The binder covers a mixed surface of strands, helices and loops, where oily side chains lie among polar and charged ones. That surface belongs to an endonuclease domain-containing protein from Conexibacter, and the binder is a nanobody of 116 residues.

Target sequence: MVRHHELPRPQTNAIVHGREVDAWWPSARLAVELDGWQDHGTRRAFQRDREKANSLAERGVTLLRFTHHDTVDRPAAVAGQISRMLERAASS

Starting binder: QVQLVESGGGLVRTGGSLRLSCAASGSISSLNAMKWYRQAPGLQREWIATILFNGGTSYASSVEGRFTGSRENEETVYLYLNNLEPEDTAVYYCEVIDLLTGKSYWGQGTQVTVSS

Predicted starting complex, target first:
């Protein structure tokens, strides 16, 4: 039995410093993206993802990215990683 | 407590179409993934589609191009079944995965029967 039902709720489909992210916790400065089955093989898509991550990092935003496989096949690991980041941000 | 209700199943002729729905009630996080599976008699349950909280979709190769998933809102998704064949006859199940808690919940299924 875990205490995961106590996690704060994110803003979904949020705009953070001009970049769209799938979930955003402002107080933790934590953003989450699900990188799904979009066209991942293109050099353009890869460069855009890197540029977004660097831009957010410059502004103190932690960005977690999960693949479709992570979310569908390993949901407990995803929840655990998000929980650990939220707890870290809440502790002094 | 989360409860799932699938609906929209029924009897349809070969080449017909159906819309299945999966609705979660109770306290489900907006950060969720909803998955569709099917199980024909005597066979193992087969994953067929996933609809993520952000609207992203993915499909098993056996149904891609014929089935389309969409998200209505945080608690409800649809699966459009087109060009149905007798081999699509199965009980169709919905699973919701709460990505904030790591828990998953299952519905009881809805029967789809495709007659020749």

Every structure and outcome here is computed from a model of the interface, not measured. Each mutant is built on the parent, the best design so far, and compared with it. Mutations are always in the binder, and numbering is sequential along each chain rather than by an antibody scheme.

## Positions 52, 54 and 101

We begin with L to V at position 52, N to V at 54 and T to S at 101. In CDR2, L52 rests on target L34 and H68, and N54 hydrogen-bonds to target D22; in CDR3, T101 grazes target A79. Does the binder become less sticky?

Yes, far less, by prediction, and no reliable pose emerges. Valine is shorter than leucine and cannot replace asparagine's hydrogen bond, so either CDR2 mutation could be responsible.

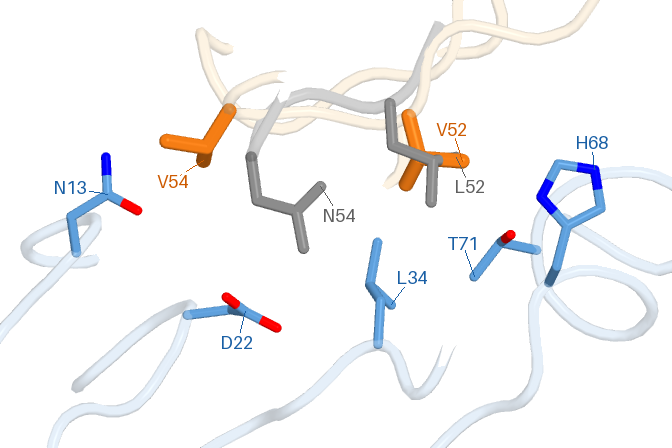
L to V at 52 and N to V at 54, overlaid on the parent's pose near target D22, L34 and H68, with old side chains gray, new ones orange and target residues blue. The close-ups each come from a single predicted structure, whose polar contacts are dashed; the description keeps to bonds found in a majority of the models.

## Positions 53, 54 and 103

Next come F to H at position 53, N to L at 54 and K to S at 103. F53 lies against target D22 and L34, N54 bonds to D22, and K103 has no steady partner. What happens to binding?

Predicted binding erodes sharply, leaving the pose uncertain. Plausibly the chemistry is reversed: a polar ring faces oily L34, and an oily chain faces acidic D22.

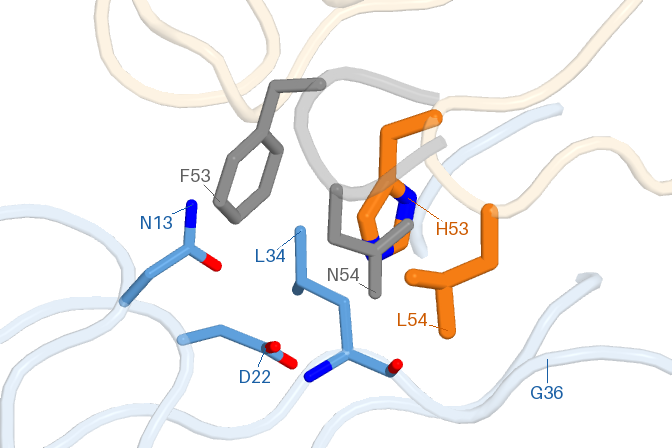
F to H at 53 and N to L at 54, beside target D22 and L34.

## Positions 33, 52 and 102

Take A to V at position 33, L to W at 52 and G to A at 102. A33, in CDR1, makes no lasting contact, L52 meets target L34 and H68, and G102 skims target P75, A76 and A79. How well might this mutant recognise the target?

Predicted recognition improves greatly, and this becomes the parent. W52 keeps leucine's partners, adds target V72 and hydrogen-bonds to target T71. A102 settles on A76, while V33 brushes T71 and V72. Binder T50 loses its packing on V72, and binder S58 its bond to H68. Tryptophan's broad ring and NH donor probably help, though the three mutations share the credit.

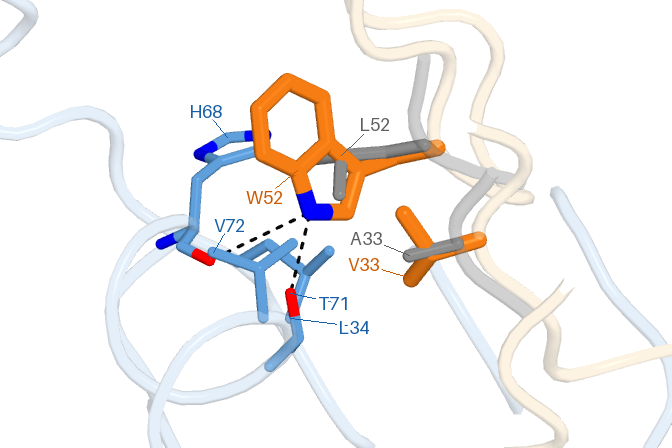
L to W at 52 and A to V at 33, with target L34, H68, T71 and V72.

## Positions 35 and 97

Now try K to R at position 35 and I to Y at 97. K35 just reaches target V72, and I97 sits on target P75. How does recognition change?

It worsens greatly in the model, which cannot place the binder with confidence. Both replacements are bulkier and may crowd this helical face.

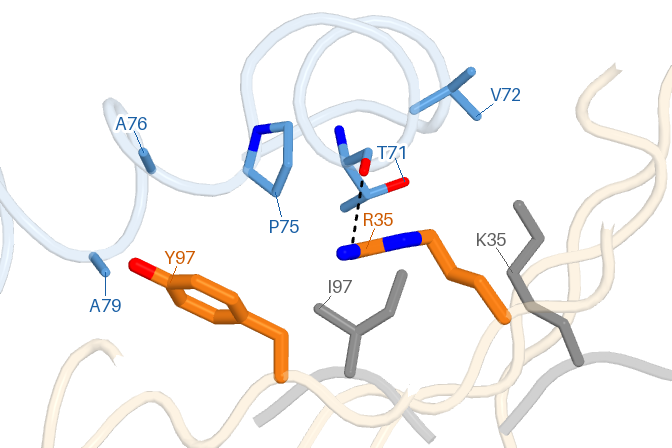
I to Y at 97 and K to R at 35, near target V72 and P75.

## Positions 52 and 97

Consider W to L at position 52 and I to V at 97. W52 touches target L34, H68 and V72 and bonds to T71; I97 leans on target P75. Is the binder less sticky?

Yes, much less is expected, with no dependable pose. Both side chains shrink, presumably loosening the fit, and leucine has no donor for T71.

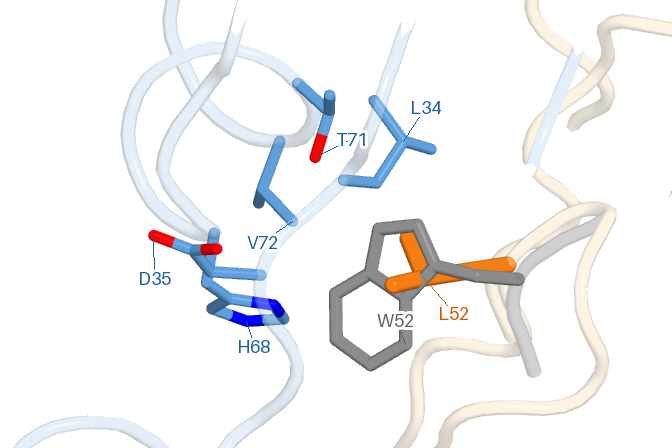
W to L at 52, among target L34, H68, T71 and V72.

## Positions 30, 54 and 102

This mutant has S to D at position 30, N to S at 54 and A to L at 102. S30 grazes target R9, P10 and T12, N54 bonds to target D22, and A102 rests on target A76. What becomes of binding?

Computed binding erodes badly, and the pose is unresolved. Serine may fall short of D22, or leucine overfill the space beside A76. An acid near R9 evidently does not compensate.

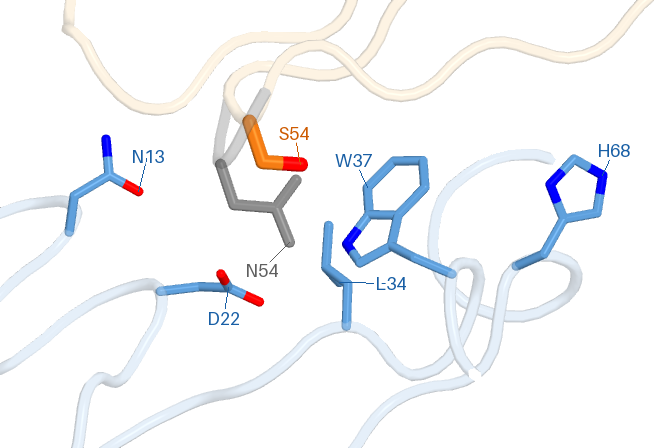
N to S at 54, near target N13 and D22.

## Positions 52 and 97 again

Suppose we make W to Q at position 52 and I to R at 97. W52 spans target L34, H68, T71 and V72, while I97 covers target P75. What effect would you expect on recognition?

Predicted recognition suffers heavily, with no trustworthy pose. Glutamine can donate a hydrogen bond but lacks the broad ring, and arginine's charge probably suits proline poorly.

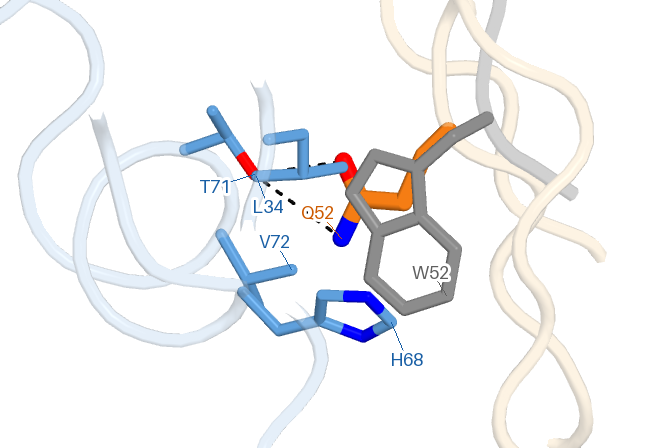
W to Q at 52, with target L34, H68, T71 and V72.

## Positions 54 and 100

Here we have N to T at position 54 and L to D at 100. N54 bonds to target D22, and L100 lies on target W25. How is recognition altered?

It worsens greatly in the prediction, and the binder shifts. T54 now meets target T12 and makes a backbone hydrogen bond with N13. D100 bonds to the backbone of target L7 but sits against the like charge of E6. Binder L31, K35 and W47 find new contacts, while W52 loses target H68, T71 and V72. Giving up the original anchors seems to outweigh the gains.

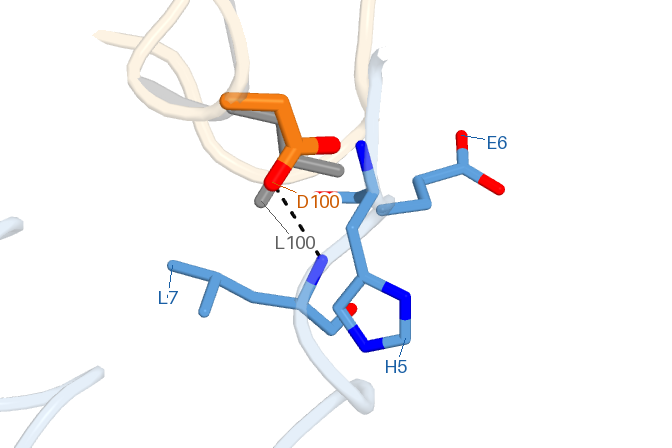
L to D at 100 beside target H5, E6 and L7, with the parent overlaid on the new pose.

## Positions 52, 53 and 54

Three neighbours change: W to H at position 52, F to A at 53 and N to Q at 54. Together the old residues cover target D22, L34, H68, T71 and V72. Does stickiness fall?

Yes, steeply, according to the model. H52 touches and bonds to H68 alone, and A53 scarcely reaches L34. Q54 still touches D22 but bonds to the backbone of L34 instead. The new hydrogen bonds apparently cannot replace two large rings.

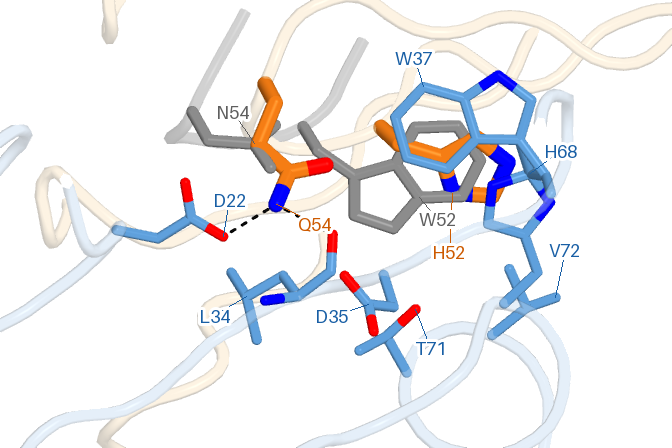
W to H at 52 and N to Q at 54, near target D22, L34 and H68.

## Positions 54 and 99

Next are N to K at position 54 and L to R at 99. N54 pairs with target D22, and L99 presses on target T71. In brief, what does binding do?

It is predicted to erode severely, and no pose is convincing. Lysine could in principle pair with D22, but these long, charged chains may not fit where compact, neutral ones do.

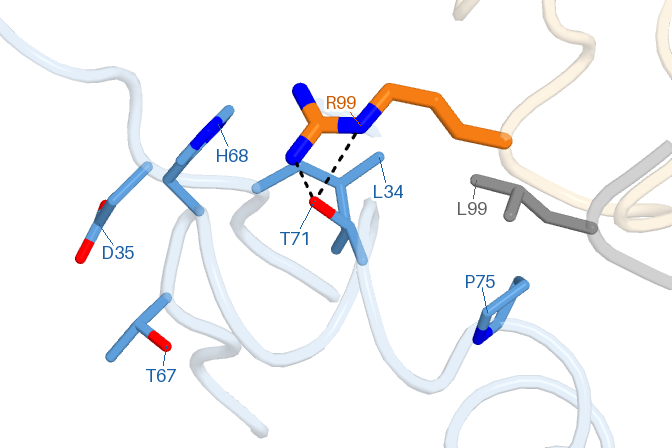
L to R at 99, near target H68, T71 and P75.

## Positions 31 and 35

Take L to R at position 31 and K to H at 35. L31 rests on target W25, and K35 brushes target V72. How might recognition fare?

Modelled recognition suffers greatly, with no settled pose. Burying arginine's charge in an oily spot is a likely cost, though histidine may contribute.

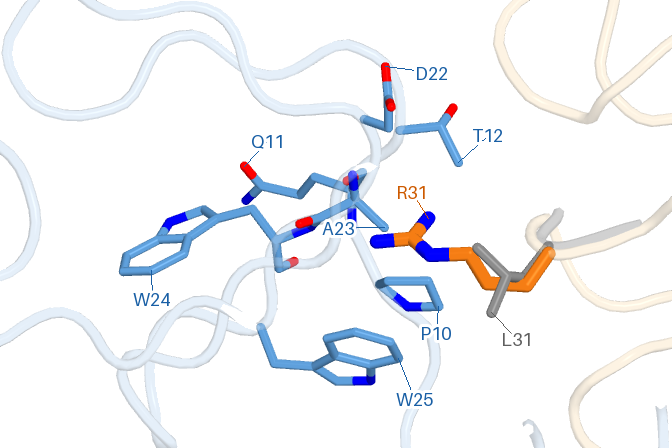
L to R at 31, overlaid on the parent's pose near target P10, A23 and W25.

## Positions 30 and 103

Now consider S to V at position 30 and K to R at 103. S30 skims target R9, P10 and T12, while K103 holds nothing steadily. How does recognition respond?

It improves in the prediction, and both mutations carry forward. V30 sits firmly against those three loop residues, and R103 grazes target H4, although W52 loses its packing on target V72. Closer contact with the loop may explain the gain, but neither mutation is tested alone.

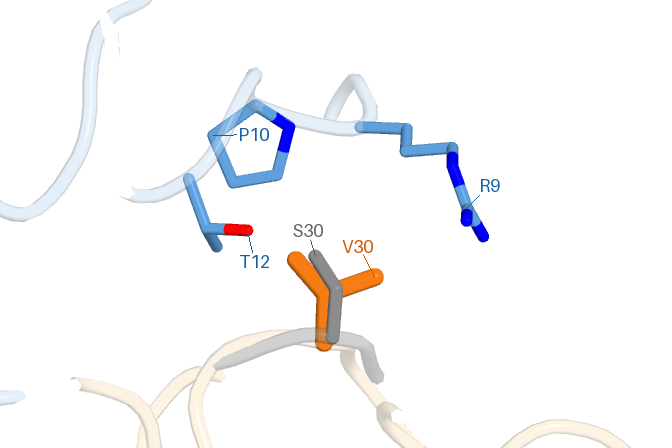
S to V at 30, with target R9, P10 and T12.

## Positions 30 and 31

This mutant carries V to G at position 30 and L to M at 31. V30 lies on target R9, P10 and T12, and L31 now touches target P10, A23 and W25. Does the binder become less sticky?

No, it is predicted to be stickier, and it becomes the parent. M31 keeps leucine's partners and reaches target I82, while G30 only brushes T12. Binder S27 and the backbone of I28 hydrogen-bond to R9, which loses its salt bridge to binder E74, and binder F53 gains T12. Flexible methionine probably reaches deeper, and glycine may let CDR1 resettle, offsetting valine's lost contacts.

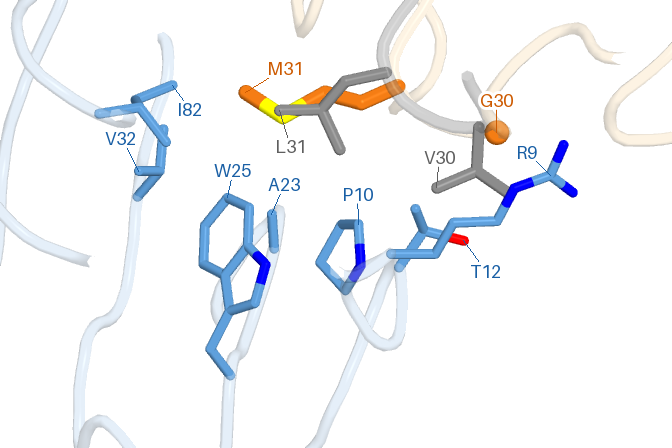
L to M at 31 and V to G at 30, near target R9, P10, A23, W25 and I82.

## Positions 27, 33 and 50

Try S to T at position 27, V to A at 33 and T to Q at 50. S27 bonds to target R9, V33 grazes target T71 and V72, and T50 grazes V72. What happens to binding?

Predicted binding erodes greatly. T27 loses the bond, A33 loses contact, and Q50 only skims T71 and V72. Binder N54 gains a bond to the backbone of target L34, but M31 loses its packing on target P10, A23 and W25. Small changes may thus unseat CDR1.

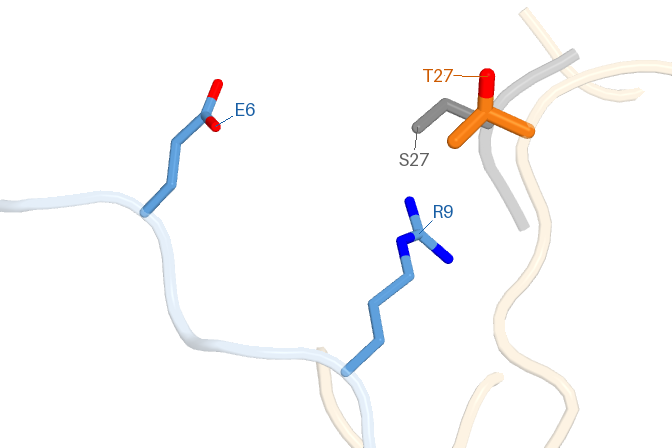
S to T at 27, near target E6 and R9.

## Positions 31 and 52

Suppose we make M to L at position 31 and W to L at 52. M31 touches target P10, A23, W25 and I82; W52 now covers target L34, W37 and H68 and bonds to T71. What would you expect of recognition?

It suffers badly in the model, and the pose is doubtful. The starting binder has both leucines and a defined pose, so their fit may depend on the surrounding mutations.

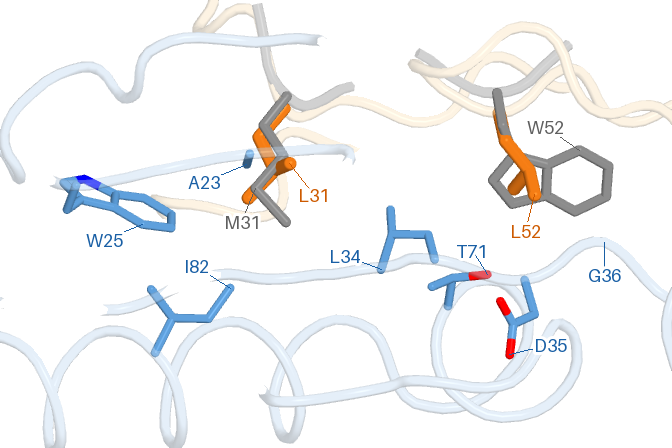
M to L at 31 and W to L at 52, with target W25, L34, T71 and I82.

## Positions 31 and 52 again

Now pair M to L at position 31 with W to I at 52. Again M31 starts on target P10, A23, W25 and I82, and W52 on target L34, W37, H68 and T71. How does recognition change?

Computed recognition worsens greatly, without a credible pose. Both replacements are oily, which suggests that reach and shape matter too.

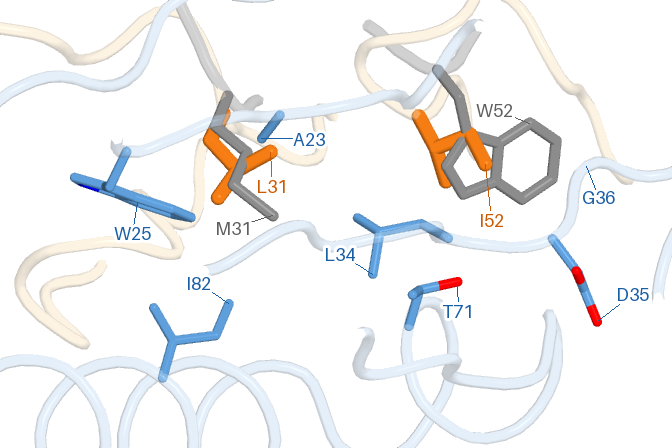
M to L at 31 and W to I at 52, with target W25, L34, T71 and I82.

## Positions 30, 53 and 97

Here are G to Q at position 30, F to L at 53 and I to Y at 97. G30 brushes target T12, F53 lies on target T12, D22 and L34, and I97 on target P75. Is the binder less sticky?

Yes, far less by prediction, and its placement is unclear. Glutamine may constrain CDR1, leucine lacks the flat ring, and tyrosine may again crowd P75.

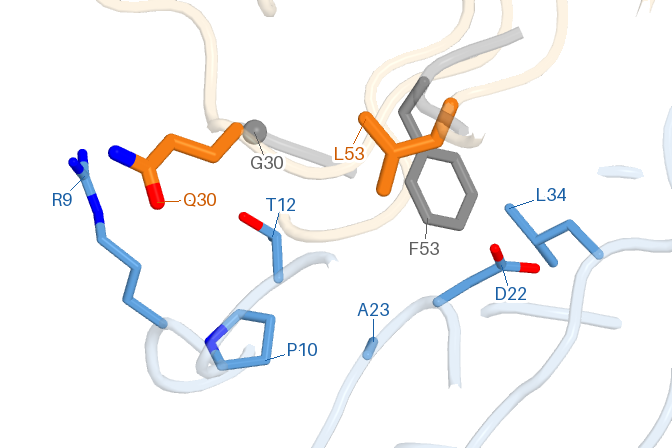
F to L at 53 and G to Q at 30, near target T12, D22 and L34.

## Positions 52 and 56

Take W to L at position 52 and G to T at 56. W52 engages target L34, W37, H68 and T71, while G56 has no steady partner. What does binding do?

It erodes steeply in the prediction. L52 keeps L34 and H68 but loses W37 and the bond to T71, although binder L99 gains target P75. T56 also stays clear of the target, so tryptophan's loss is the likelier cause, unless replacing glycine strains the loop.

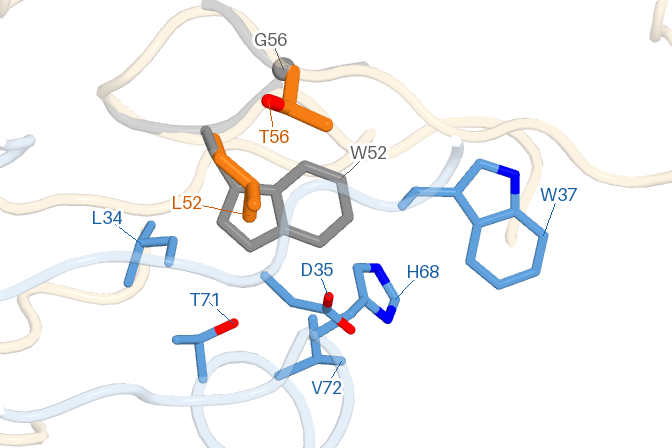
W to L at 52 and G to T at 56, near target L34, W37, H68 and T71.

## Positions 31, 52 and 100

Consider M to W at position 31, W to Q at 52 and L to V at 100. M31 meets target P10, A23, W25 and I82, W52 meets target L34, W37, H68 and T71, and L100 rests on W25. How might recognition fare?

Predicted recognition suffers greatly, and no firm pose appears. Tryptophan may be too bulky at 31, while glutamine and valine offer less surface than the residues they replace.

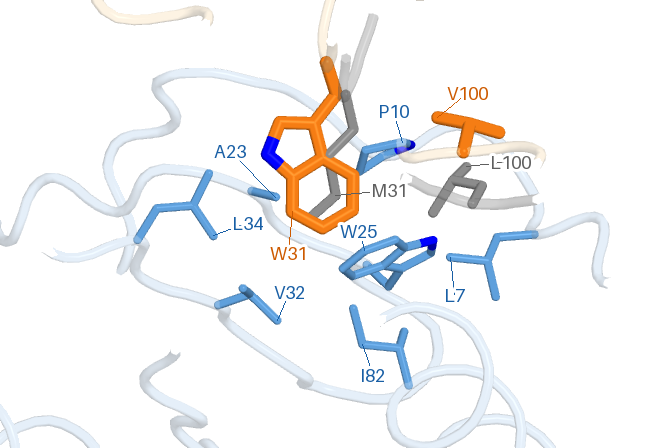
M to W at 31 and L to V at 100, near target A23, W25 and I82.

## What the target wants

The best design is the mutant that introduces G30 and M31. It also carries V33, W52, A102 and R103, and its predicted binding is far better than the start's, with a confidently modelled interface.

Its sequence: QVQLVESGGGLVRTGGSLRLSCAASGSISGMNVMKWYRQAPGLQREWIATIWFNGGTSYASSVEGRFTGSRENEETVYLYLNNLEPEDTAVYYCEVIDLLTARSYWGQGTQVTVSS

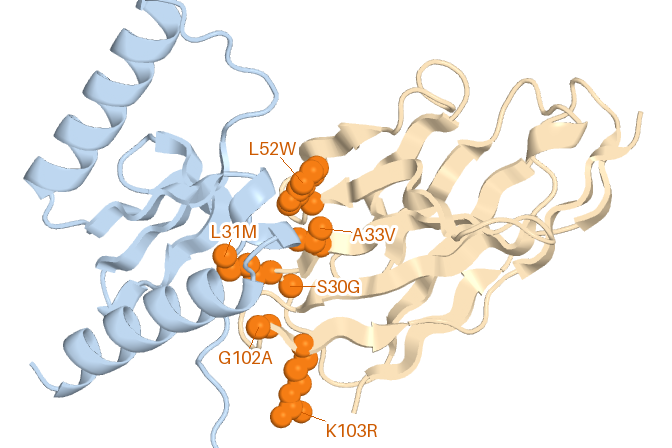
The final complex, with the target pale blue, the binder pale orange and side chains that differ from the start as orange spheres.

Because the mutations come in groups, preferences at single positions are inferences. In CDR2, the predictions favor tryptophan at 52, covering target L34, W37 and H68 and bonding to T71. They favor phenylalanine beside it at 53, and asparagine at 54 to bond with target D22.

In CDR1, they favor a flexible, oily methionine at 31, reaching across target P10, A23 and W25 to I82. It is accompanied by glycine at 30 and by serine at 27, which bonds to target R9. In CDR3, they favor modest hydrophobic side chains: I97 on target P75, L99 on T71, L100 on W25 and a small A102 on P75 and A76.

The predictions argue against shrinking the rings at 52 and 53, replacing N54, adding bulk at 97, or putting charges at 31, 97, 99 or 100.